# Mutations in a minibinder against bacterial arsenate reductase

Target, bacterial arsenate reductase: MRKSVLFVCYGNACRSIMAEALDRHHWGEKLEAASAGVSALGYIPEETIKVLDEVGVSTDGLYSKGLSELDIDGFHLILDLVLYPLEGMISPSFEGKVIPWHVRDPYMEGLDSFRQTRNDIEWLVTEKLSEWLDGE

Starting binder: QSEEMRRLALRYLFGQGMFDGFVVWRAANEEERRELKEELRDFLRRLMRRFNVSEEELDELFDEFEEELGKFDEKIRDEIREFREFLRRQ

A model of the two together, with the target as the first chain:
Amino acid sequence: MRKSVLFVCYGNACRSIMAEALDRHHWGEKLEAASAGVSALGYIPEETIKVLDEVGVSTDGLYSKGLSELDIDGFHLILDLVLYPLEGMISPSFEGKVIPWHVRDPYMEGLDSFRQTRNDIEWLVTEKLSEWLDGE
Amino acid sequence: QSEEMRRLALRYLFGQGMFDGFVVWRAANEEERRELKEELRDFLRRLMRRFNVSEEELDELFDEFEEELGKFDEKIRDEIREFREFLRRQ
């Protein structure tokens, strides 16, 4: 069965969108990825799209959404890109791992901030994520 | 349309800032909370100036924040209410 990861940030517009796009780009069919927000912004900023385009990563089919739109219990791993507390926001029946990995929110802080966030998330996705998926 | 985008940006920046503050507040001791209160009040003043926010709109933002996060469970709602009162008190 293919493993699945859910990336969560506050707005599902910058950080977690980048993470889903980068995961899809680097892992393809090997790892199912989704993203959501604590409080969805409702659109993907042009800066998010632009900085991903700079590294050849598409956001096609992605959109800003809240946690309530997803079946949280179906995920193997949740990456919490904001700091705790997701305790009351995650289903009590969720049996997977929740890994805190805070990433700075670049929203309205300029394009260089978006690039730095993209770089941090790309490192996470390509260099760290497998550590939490390779339980055997 | 411009006002719609203003309100979306405002709601997001307010919500993110208050959420970050709430997380810190929950774990903080009395001295840390005192310093946090000053930081959050400064954040709110800057936000209100940047987006031309009235006291009435600020109250609406807090109401929306409480309602949105309270959907997850009642304990979160109660804690957010306590946090909001903390920010109001001198």
């Amino acid at each position: 069965m293919r493993k699945s990861v859910l990336f969560v940030c506050y707005g599902n517009a910058c950080r977690s969108i980048m993470a889903e796009a980068l995961d899809r780009h680097h892992w393809g069919e090997k790892l199912e990825a989704a993203s959501a927000g604590v409080s969805a912004l409702g659109y993907i900023p042009e800066e998010t799209i632009k900085v991903l385009d700079e590294v050849g990563v598409s956001t096609d089919g992605l959109y800003s959404k809240g946690l309530s739109e997803l079946d949280i219990d179906g995920f193997h791993l949740i990456l919490d890109l904001v700091l705790y507390p997701l305790e009351g926001m995650i289903s009590p029946s969720f049996e997977g791992k929740v890994i805190p990995w805070h990433v700075r929110d670049p929203y309205m802080e300029g394009l260089d901030s978006f690039r730095q966030t993209r770089n941090d998330i790309e490192w996470l996705v390509t260099e760290k994520l497998s550590e939490w998926l390779d339980g055997e | 349309q411009s006002e719609e985008m203003r309100r979306l940006a405002l709601r997001y920046l307010f919500g993110q800032g208050m959420f970050d503050g709430f997380v810190v507040w929950r774990a903080a001791n009395e001295e840390e909370r005192r310093e946090l209160k000053e930081e959050l009040r400064d954040f709110l003043r800057r936000l209100m100036r940047r987006f031309n926010v009235s006291e009435e709109e600020l109250d609406e933002l807090f109401d929306e924040f409480e309602e949105e996060l309270g959907k997850f469970d009642e304990k979160i709602r109660d804690e957010i209410r306590e946090f909001r009162e903390f920010l109001r008190r001198q």

All structures and binding outcomes here are predictions from a modelled interface, not measurements.

## Trial 1: Arg11His

Arg11His, in binder helix 1, leaves predicted binding about the same. Arginine hydrogen-bonds to target Ser39, whereas histidine only grazes it, suggesting that this bond contributes little. The starting design remains the baseline.

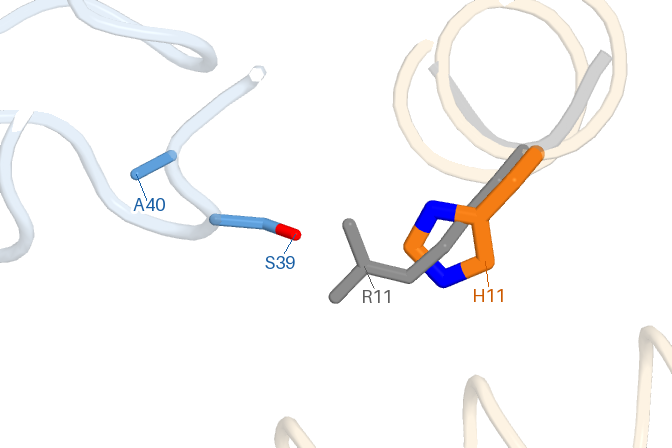
Arg11His beside target Ser39 and Ala40, with the old side chain gray, the new one orange and target residues blue. Throughout, dashed lines are the polar contacts of just the one model drawn; some don't hold up in repeat predictions, and the text doesn't count them.

## Trial 2: Arg11Lys

Arg11Lys is predicted to be harmless, but offers no gain and is not kept. Lysine preserves the positive charge without the hydrogen bond to target Ser39, which again appears dispensable. Binder Phe51 also loses contact with target Met108.

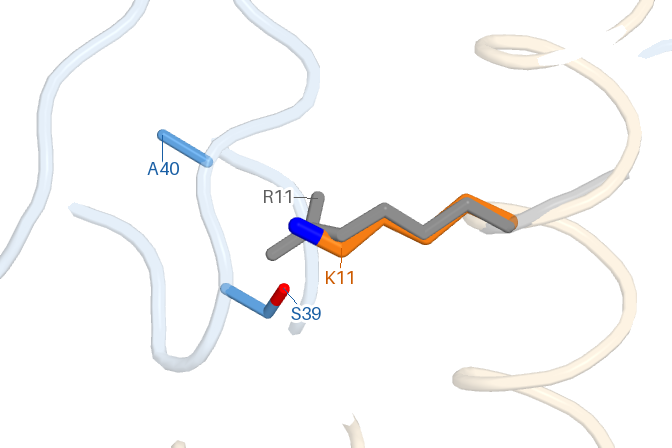
Arg11Lys with target Ser39 and Ala40.

## Trial 3: Arg50Pro/Glu68Gln

Arg50Pro/Glu68Gln is predicted to weaken binding and is dropped. In binder helix 3, glutamine rests against target Ser39 as glutamate did, while in helix 2, proline gives up a marginal contact with target Met108. These small differences hardly explain the result. Proline may disturb the helix, but its effect is not isolated.

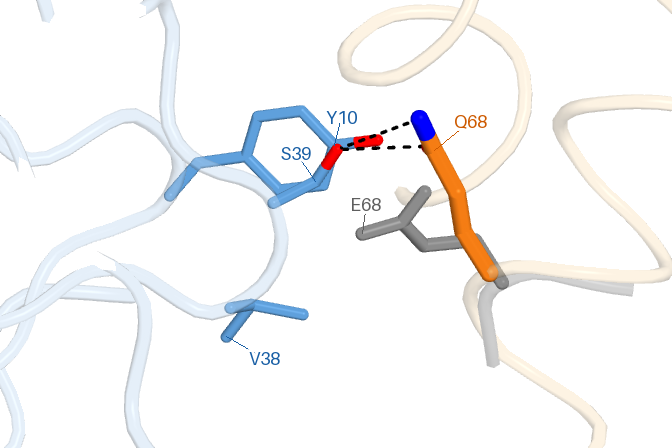
Glu68Gln with target Tyr10, Val38 and Ser39.

## Trial 4: Arg11Ala/Phe72Arg

With Arg11Ala/Phe72Arg, the modelled interface deteriorates, so the baseline stands. Alanine loses the bond to target Ser39. In binder helix 3, Phe72 lies against target Leu67 and Met89, which arginine scarcely reaches. Since losing the Ser39 bond was tolerated earlier, the likelier cause is replacing an aromatic ring with a charge beside these nonpolar residues.

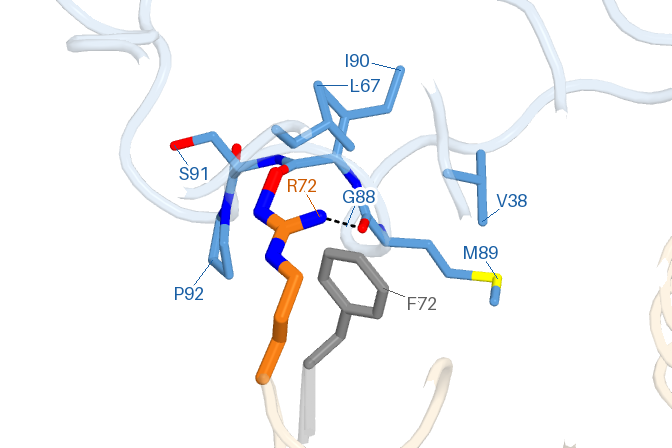
Phe72Arg with target residues including Leu67 and Met89.

## Trial 5: Arg11Lys/Phe19Leu

Arg11Lys/Phe19Leu comes out level in the prediction and is not adopted. Lysine again lacks the bond to target Ser39. In binder helix 1, Leu19 keeps the contacts with target Tyr10 and Val82 and trades Met89 for Tyr84, so an aromatic ring seems unnecessary here.

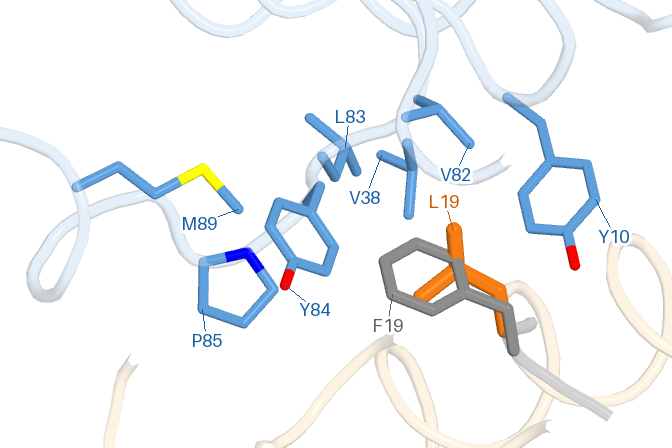
Phe19Leu with target residues including Tyr10, Val82, Tyr84 and Met89.

## Trial 6: Gln16Glu/Val23Tyr

Gln16Glu/Val23Tyr, both in helix 1, is predicted to strengthen binding and becomes the baseline. Glutamate stays against target Tyr10 and turns a hydrogen bond with target Arg15 into a salt bridge, although it sits near the like charge of target Asp105. Tyrosine retains valine's contact with target Tyr84 and adds a hydrogen bond to the backbone of target Glu87. Either mutation, or both, could account for the gain.

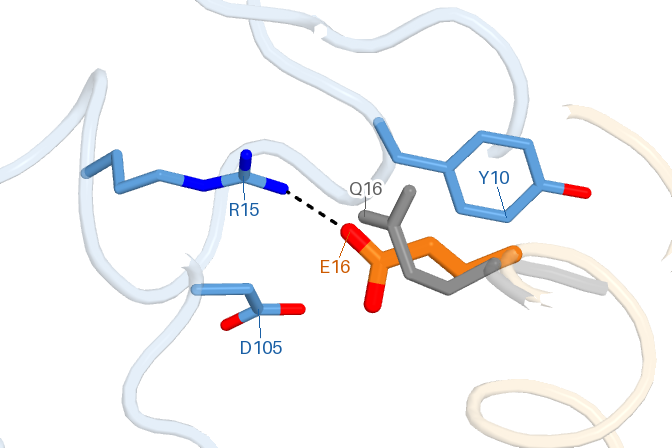
Gln16Glu with target Tyr10, Arg15 and Asp105.

## Trial 7: Glu16Arg

Glu16Arg makes no clear difference to predicted binding, and glutamate stays. Arginine keeps the packing against target Tyr10 and Asp105, but forms its salt bridge with Asp105 instead of Arg15. With oppositely charged target residues in reach, this position can apparently find a partner for either charge.

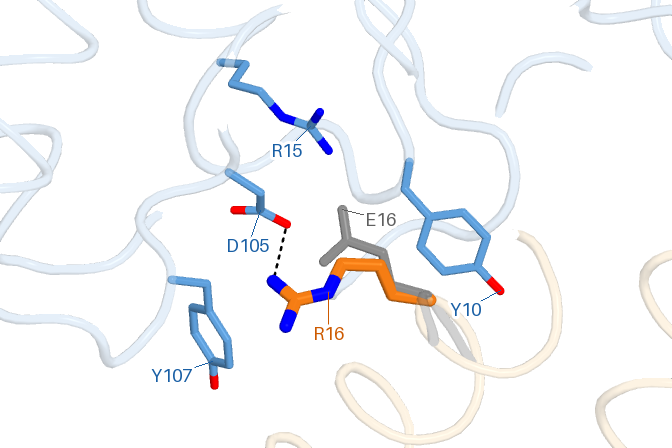
Glu16Arg with target Tyr10, Arg15, Asp105 and Tyr107.

## Trial 8: Phe19Met/Ala28Gly

Phe19Met/Ala28Gly comes out ahead in the prediction and is carried forward. Binder residue 19 shifts from target Tyr10, Val38 and Val82 to Tyr10, Tyr84 and Met89. Binder Tyr23 gains contact with target Pro85 but loses its bond to Glu87, and the backbone of binder Gly15 loses one to target Tyr10. Flexible methionine may fit this nonpolar patch better. Binder loop residue 28 has no stable target contact before or after, though an indirect contribution remains possible.

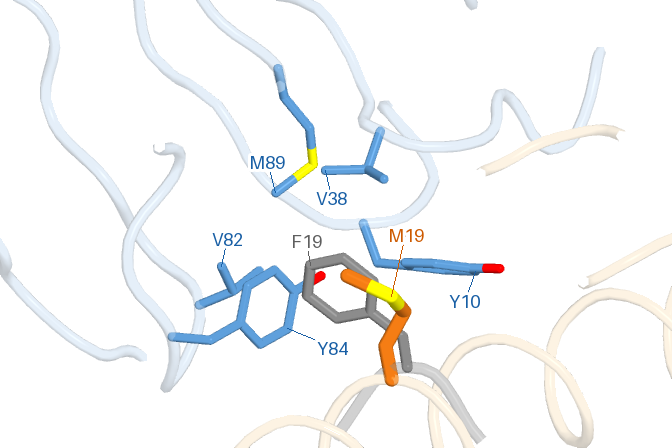
Phe19Met with target Tyr10, Val38, Val82, Tyr84 and Met89.

## Trial 9: Leu13Ala

Leu13Ala is predicted to weaken binding greatly and is rejected. Leucine extends from helix 1 onto target Tyr107, whereas alanine makes no lasting contact. New contacts elsewhere do not compensate, suggesting that nonpolar cover for this ring matters.

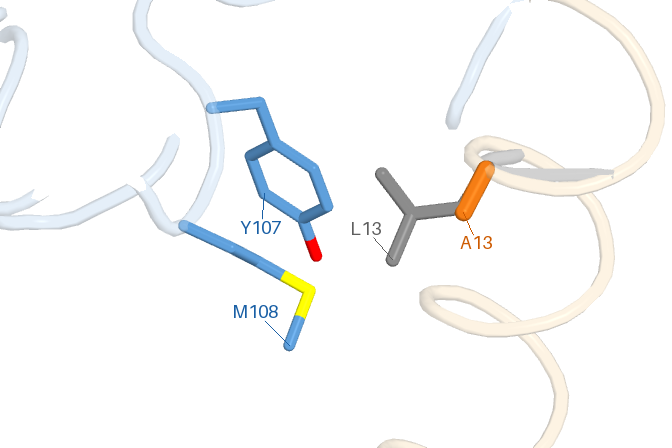
Leu13Ala with target Tyr107 and Met108.

## Trial 10: Leu13Ala/Glu68Ile

Leu13Ala/Glu68Ile falls far behind in the prediction and is discarded. Alanine touches target Met108 instead of Tyr107, and isoleucine cannot make the hydrogen bond that binder Glu68 now forms with target Ser39. Leu13Ala alone causes a large loss, so the cost of Glu68Ile is unclear.

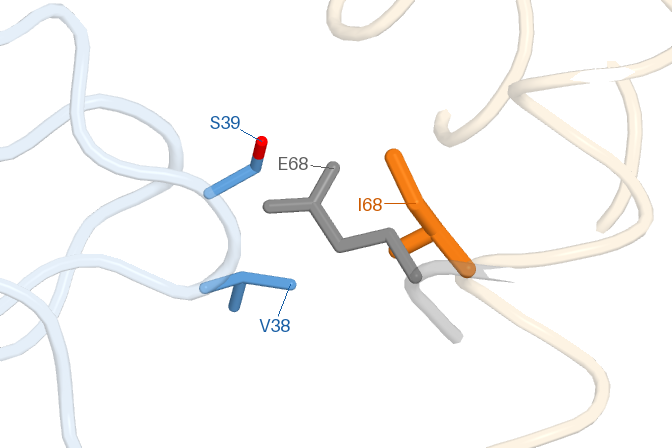
Glu68Ile with target Val38 and Ser39.

## Trial 11: Gly15Trp

The modelled interface with Gly15Trp deteriorates sharply, and glycine is retained. Tryptophan in helix 1 lies against target Tyr10, which glycine only brushes. However, binder Met19 loses target Tyr10 and Met89, and binder Glu68 loses its bond to target Ser39. The bulky ring probably prevents the binder from seating closely.

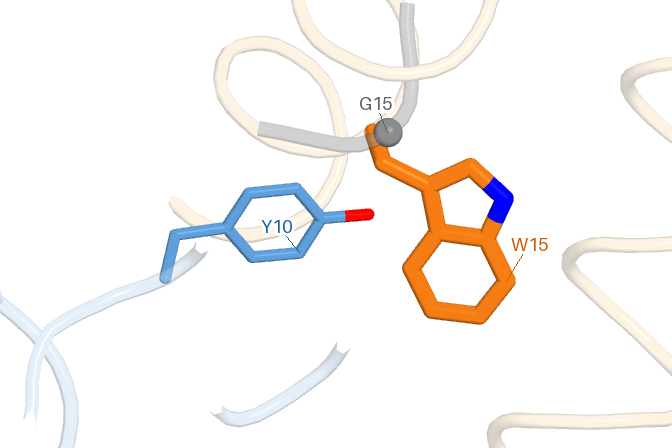
Gly15Trp with target Tyr10.

## Trial 12: Tyr12His

Tyr12His improves the modelled interface and joins the baseline. At this helix 1 position, histidine keeps the hydrogen bond to target Asp105 and the contacts with Leu41 and Tyr107, while giving up packing against target Tyr10, Gly11 and Asp105. The contacts alone do not explain the gain; a smaller polar ring may simply fit more comfortably.

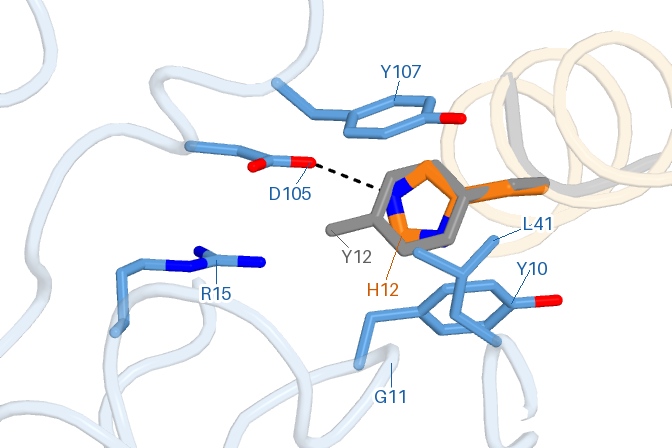
Tyr12His with target residues including Leu41, Asp105 and Tyr107.

## Trial 13: Tyr23Arg

Tyr23Arg is predicted to be harmful and is not kept. Tyrosine covers target Tyr84, Pro85 and Met89, whereas arginine touches only Leu83. Binder Met19 and Ile76 also lose contact with target Met89 and Gly88, respectively. A broad ring seems to suit this target loop better than a flexible, charged chain.

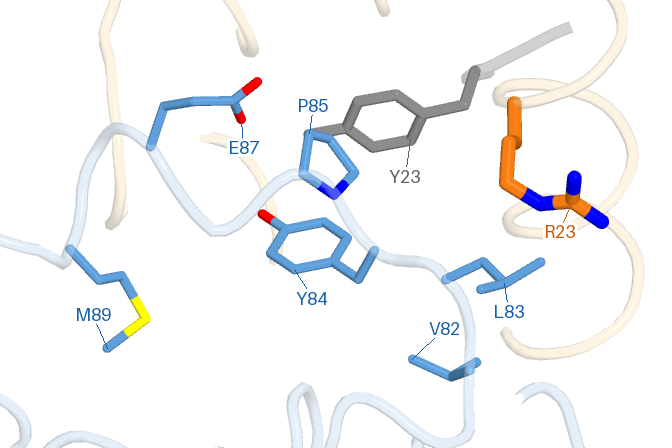
Tyr23Arg with target residues including Leu83, Tyr84, Pro85 and Met89.

## Trial 14: Glu68Asp/Phe72Val

Glu68Asp/Phe72Val comes out behind in the prediction, leaving the baseline unchanged. Aspartate loses the hydrogen bond to target Ser39, and valine meets target Gly88 instead of Met89. Both side chains are shorter, so reduced reach from helix 3 is a plausible cause, though their effects cannot be separated.

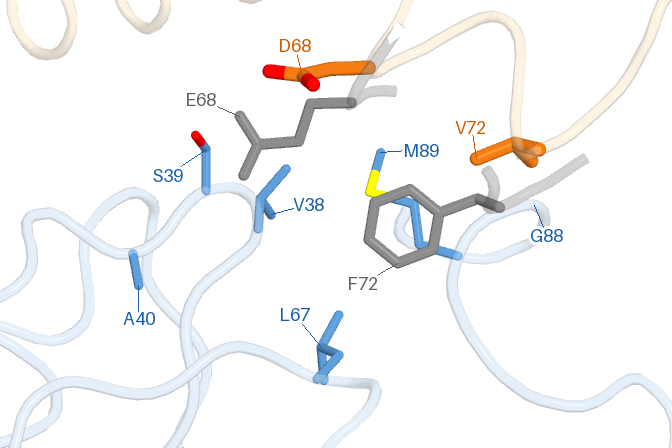
Glu68Asp/Phe72Val with target residues including Ser39, Gly88 and Met89.

## Trial 15: Glu16Gln/Tyr23Val

Glu16Gln/Tyr23Val, which restores two starting residues, is predicted to weaken binding and is dropped. The salt bridge to target Arg15 reverts to a hydrogen bond, and valine touches target Leu83 instead of Tyr84, Pro85 and Met89. This agrees with trial 6, again without isolating either position.

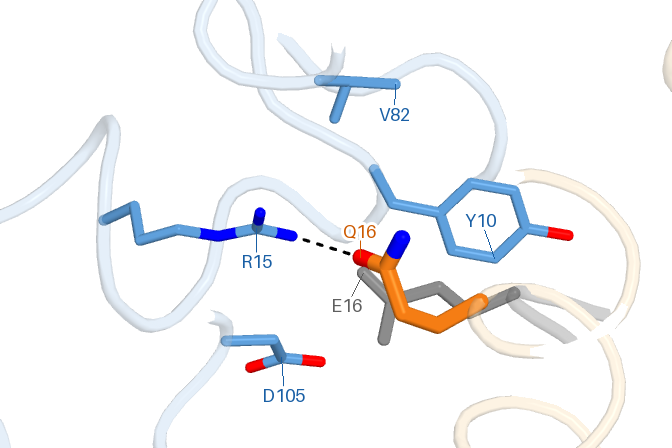
Glu16Gln with target Tyr10, Arg15, Val82 and Asp105.

## Trial 16: His12Phe/Gly15Trp

His12Phe/Gly15Trp is predicted to be very harmful and is rejected. Phenylalanine adds packing against target Tyr10 and Gly11 but cannot hydrogen-bond to Asp105. Tryptophan finds no stable contact, and binder Met19 and Glu68 again lose interactions. Given trial 11, Gly15Trp could explain much of the loss.

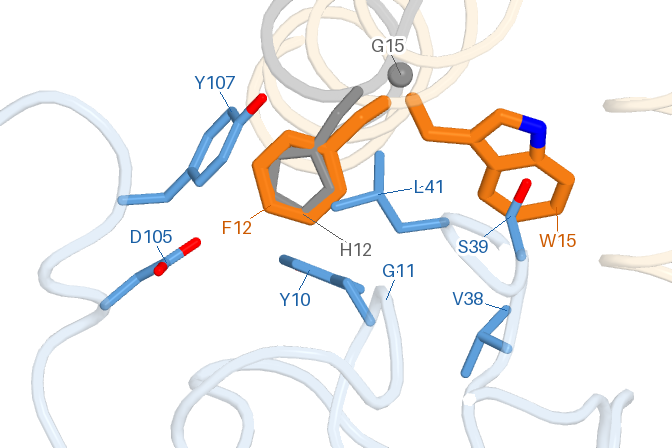
His12Phe/Gly15Trp with target residues including Tyr10, Gly11 and Asp105.

## Trial 17: Arg11Lys/His12Met

Under Arg11Lys/His12Met, predicted binding weakens, and neither mutation is kept. Binder residue 11 only skims the target before and after. Methionine contacts target Tyr10, Gly11, Leu41 and Tyr107 but lacks histidine's bond to Asp105. Because Arg11Lys was neutral earlier, that missing bond is the likelier cause.

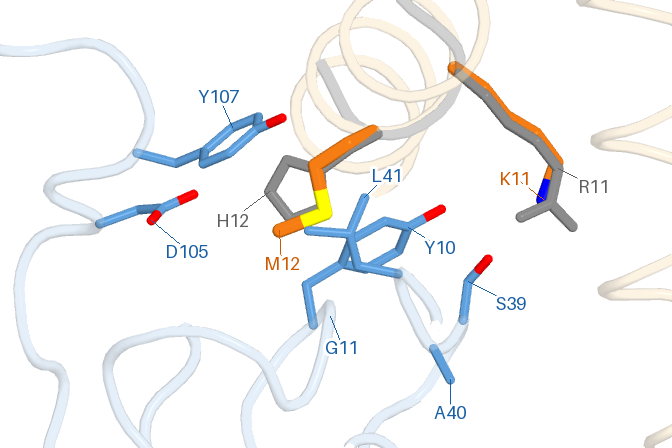
Arg11Lys/His12Met with target residues including Ser39, Leu41, Asp105 and Tyr107.

## Trial 18: His12Arg

His12Arg comes out far behind in the prediction, so histidine stays. Arginine retains contact with target Leu41 and Tyr107 and forms a salt bridge with Asp105, but brings its positive charge close to target Arg15. Repulsion and extra length probably outweigh the new pairing.

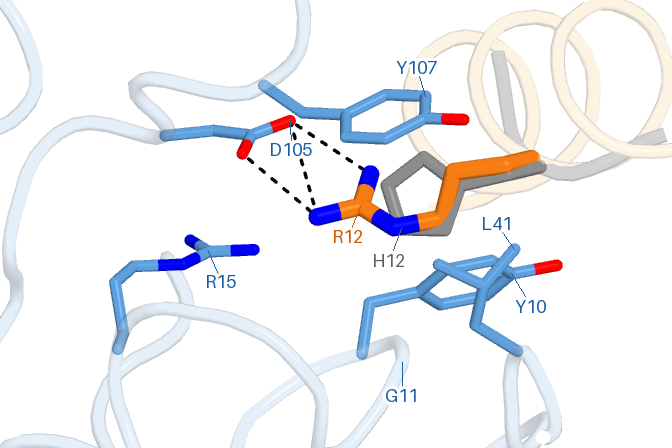
His12Arg with target residues including Arg15, Asp105 and Tyr107.

## Trial 19: Leu8Val/Glu16Asp

With Leu8Val/Glu16Asp, the modelled interface deteriorates, and the baseline stands. Valine in helix 1 keeps contact with target Tyr43 and adds Leu41. Aspartate preserves the salt bridge to target Arg15 and stays near the like charge of Asp105, but no longer packs against it. Binder Ile76 also leaves target Gly88. These modest changes do not clearly explain the result.

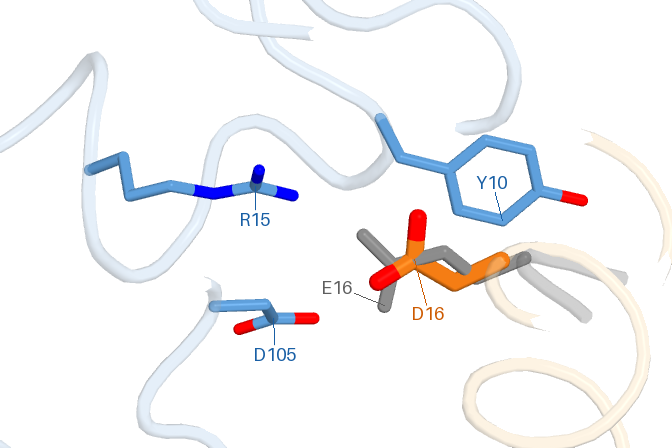
Glu16Asp with target Tyr10, Arg15 and Asp105.

## Final design: Tyr12His/Gln16Glu/Phe19Met/Val23Tyr/Ala28Gly

The best design carries the mutations from trials 6, 8 and 12. It comes out far ahead of the start in the prediction, with a confidently modelled interface.

Final binder: QSEEMRRLALRHLFGEGMMDGFYVWRAGNEEERRELKEELRDFLRRLMRRFNVSEEELDELFDEFEEELGKFDEKIRDEIREFREFLRRQ

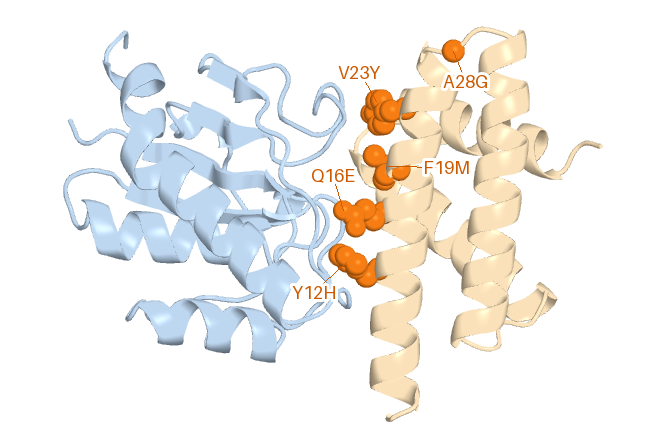
The final complex, with the target pale blue, the binder pale orange and side chains that differ from the start as orange spheres.

## What this target wants from a binder

The predictions favor an interface carried mainly by binder helix 1 against the target's loops. The clearest preferences are leucine at position 13 to cover target Tyr107, and a compact polar ring, histidine, at position 12 to hydrogen-bond with target Asp105. Position 16 accepts a long charged side chain that pairs with target Arg15 or Asp105. Nonpolar methionine at 19 and aromatic tyrosine at 23 suit the patch around target Tyr84 and Met89, although each arrived with a second mutation. Paired changes also suggest keeping binder Glu68 for target Ser39 and binder Phe72 for target Met89, while binder position 11 tolerates histidine or lysine.

The predictions disfavor bulk at binder position 15, truncation at 13, and arginine at 12 or 23. Less certainly, they disfavor a nonpolar residue at 12, a charged or small one at 72, and proline in helix 2. Added contacts are not expected to help when they displace existing interactions.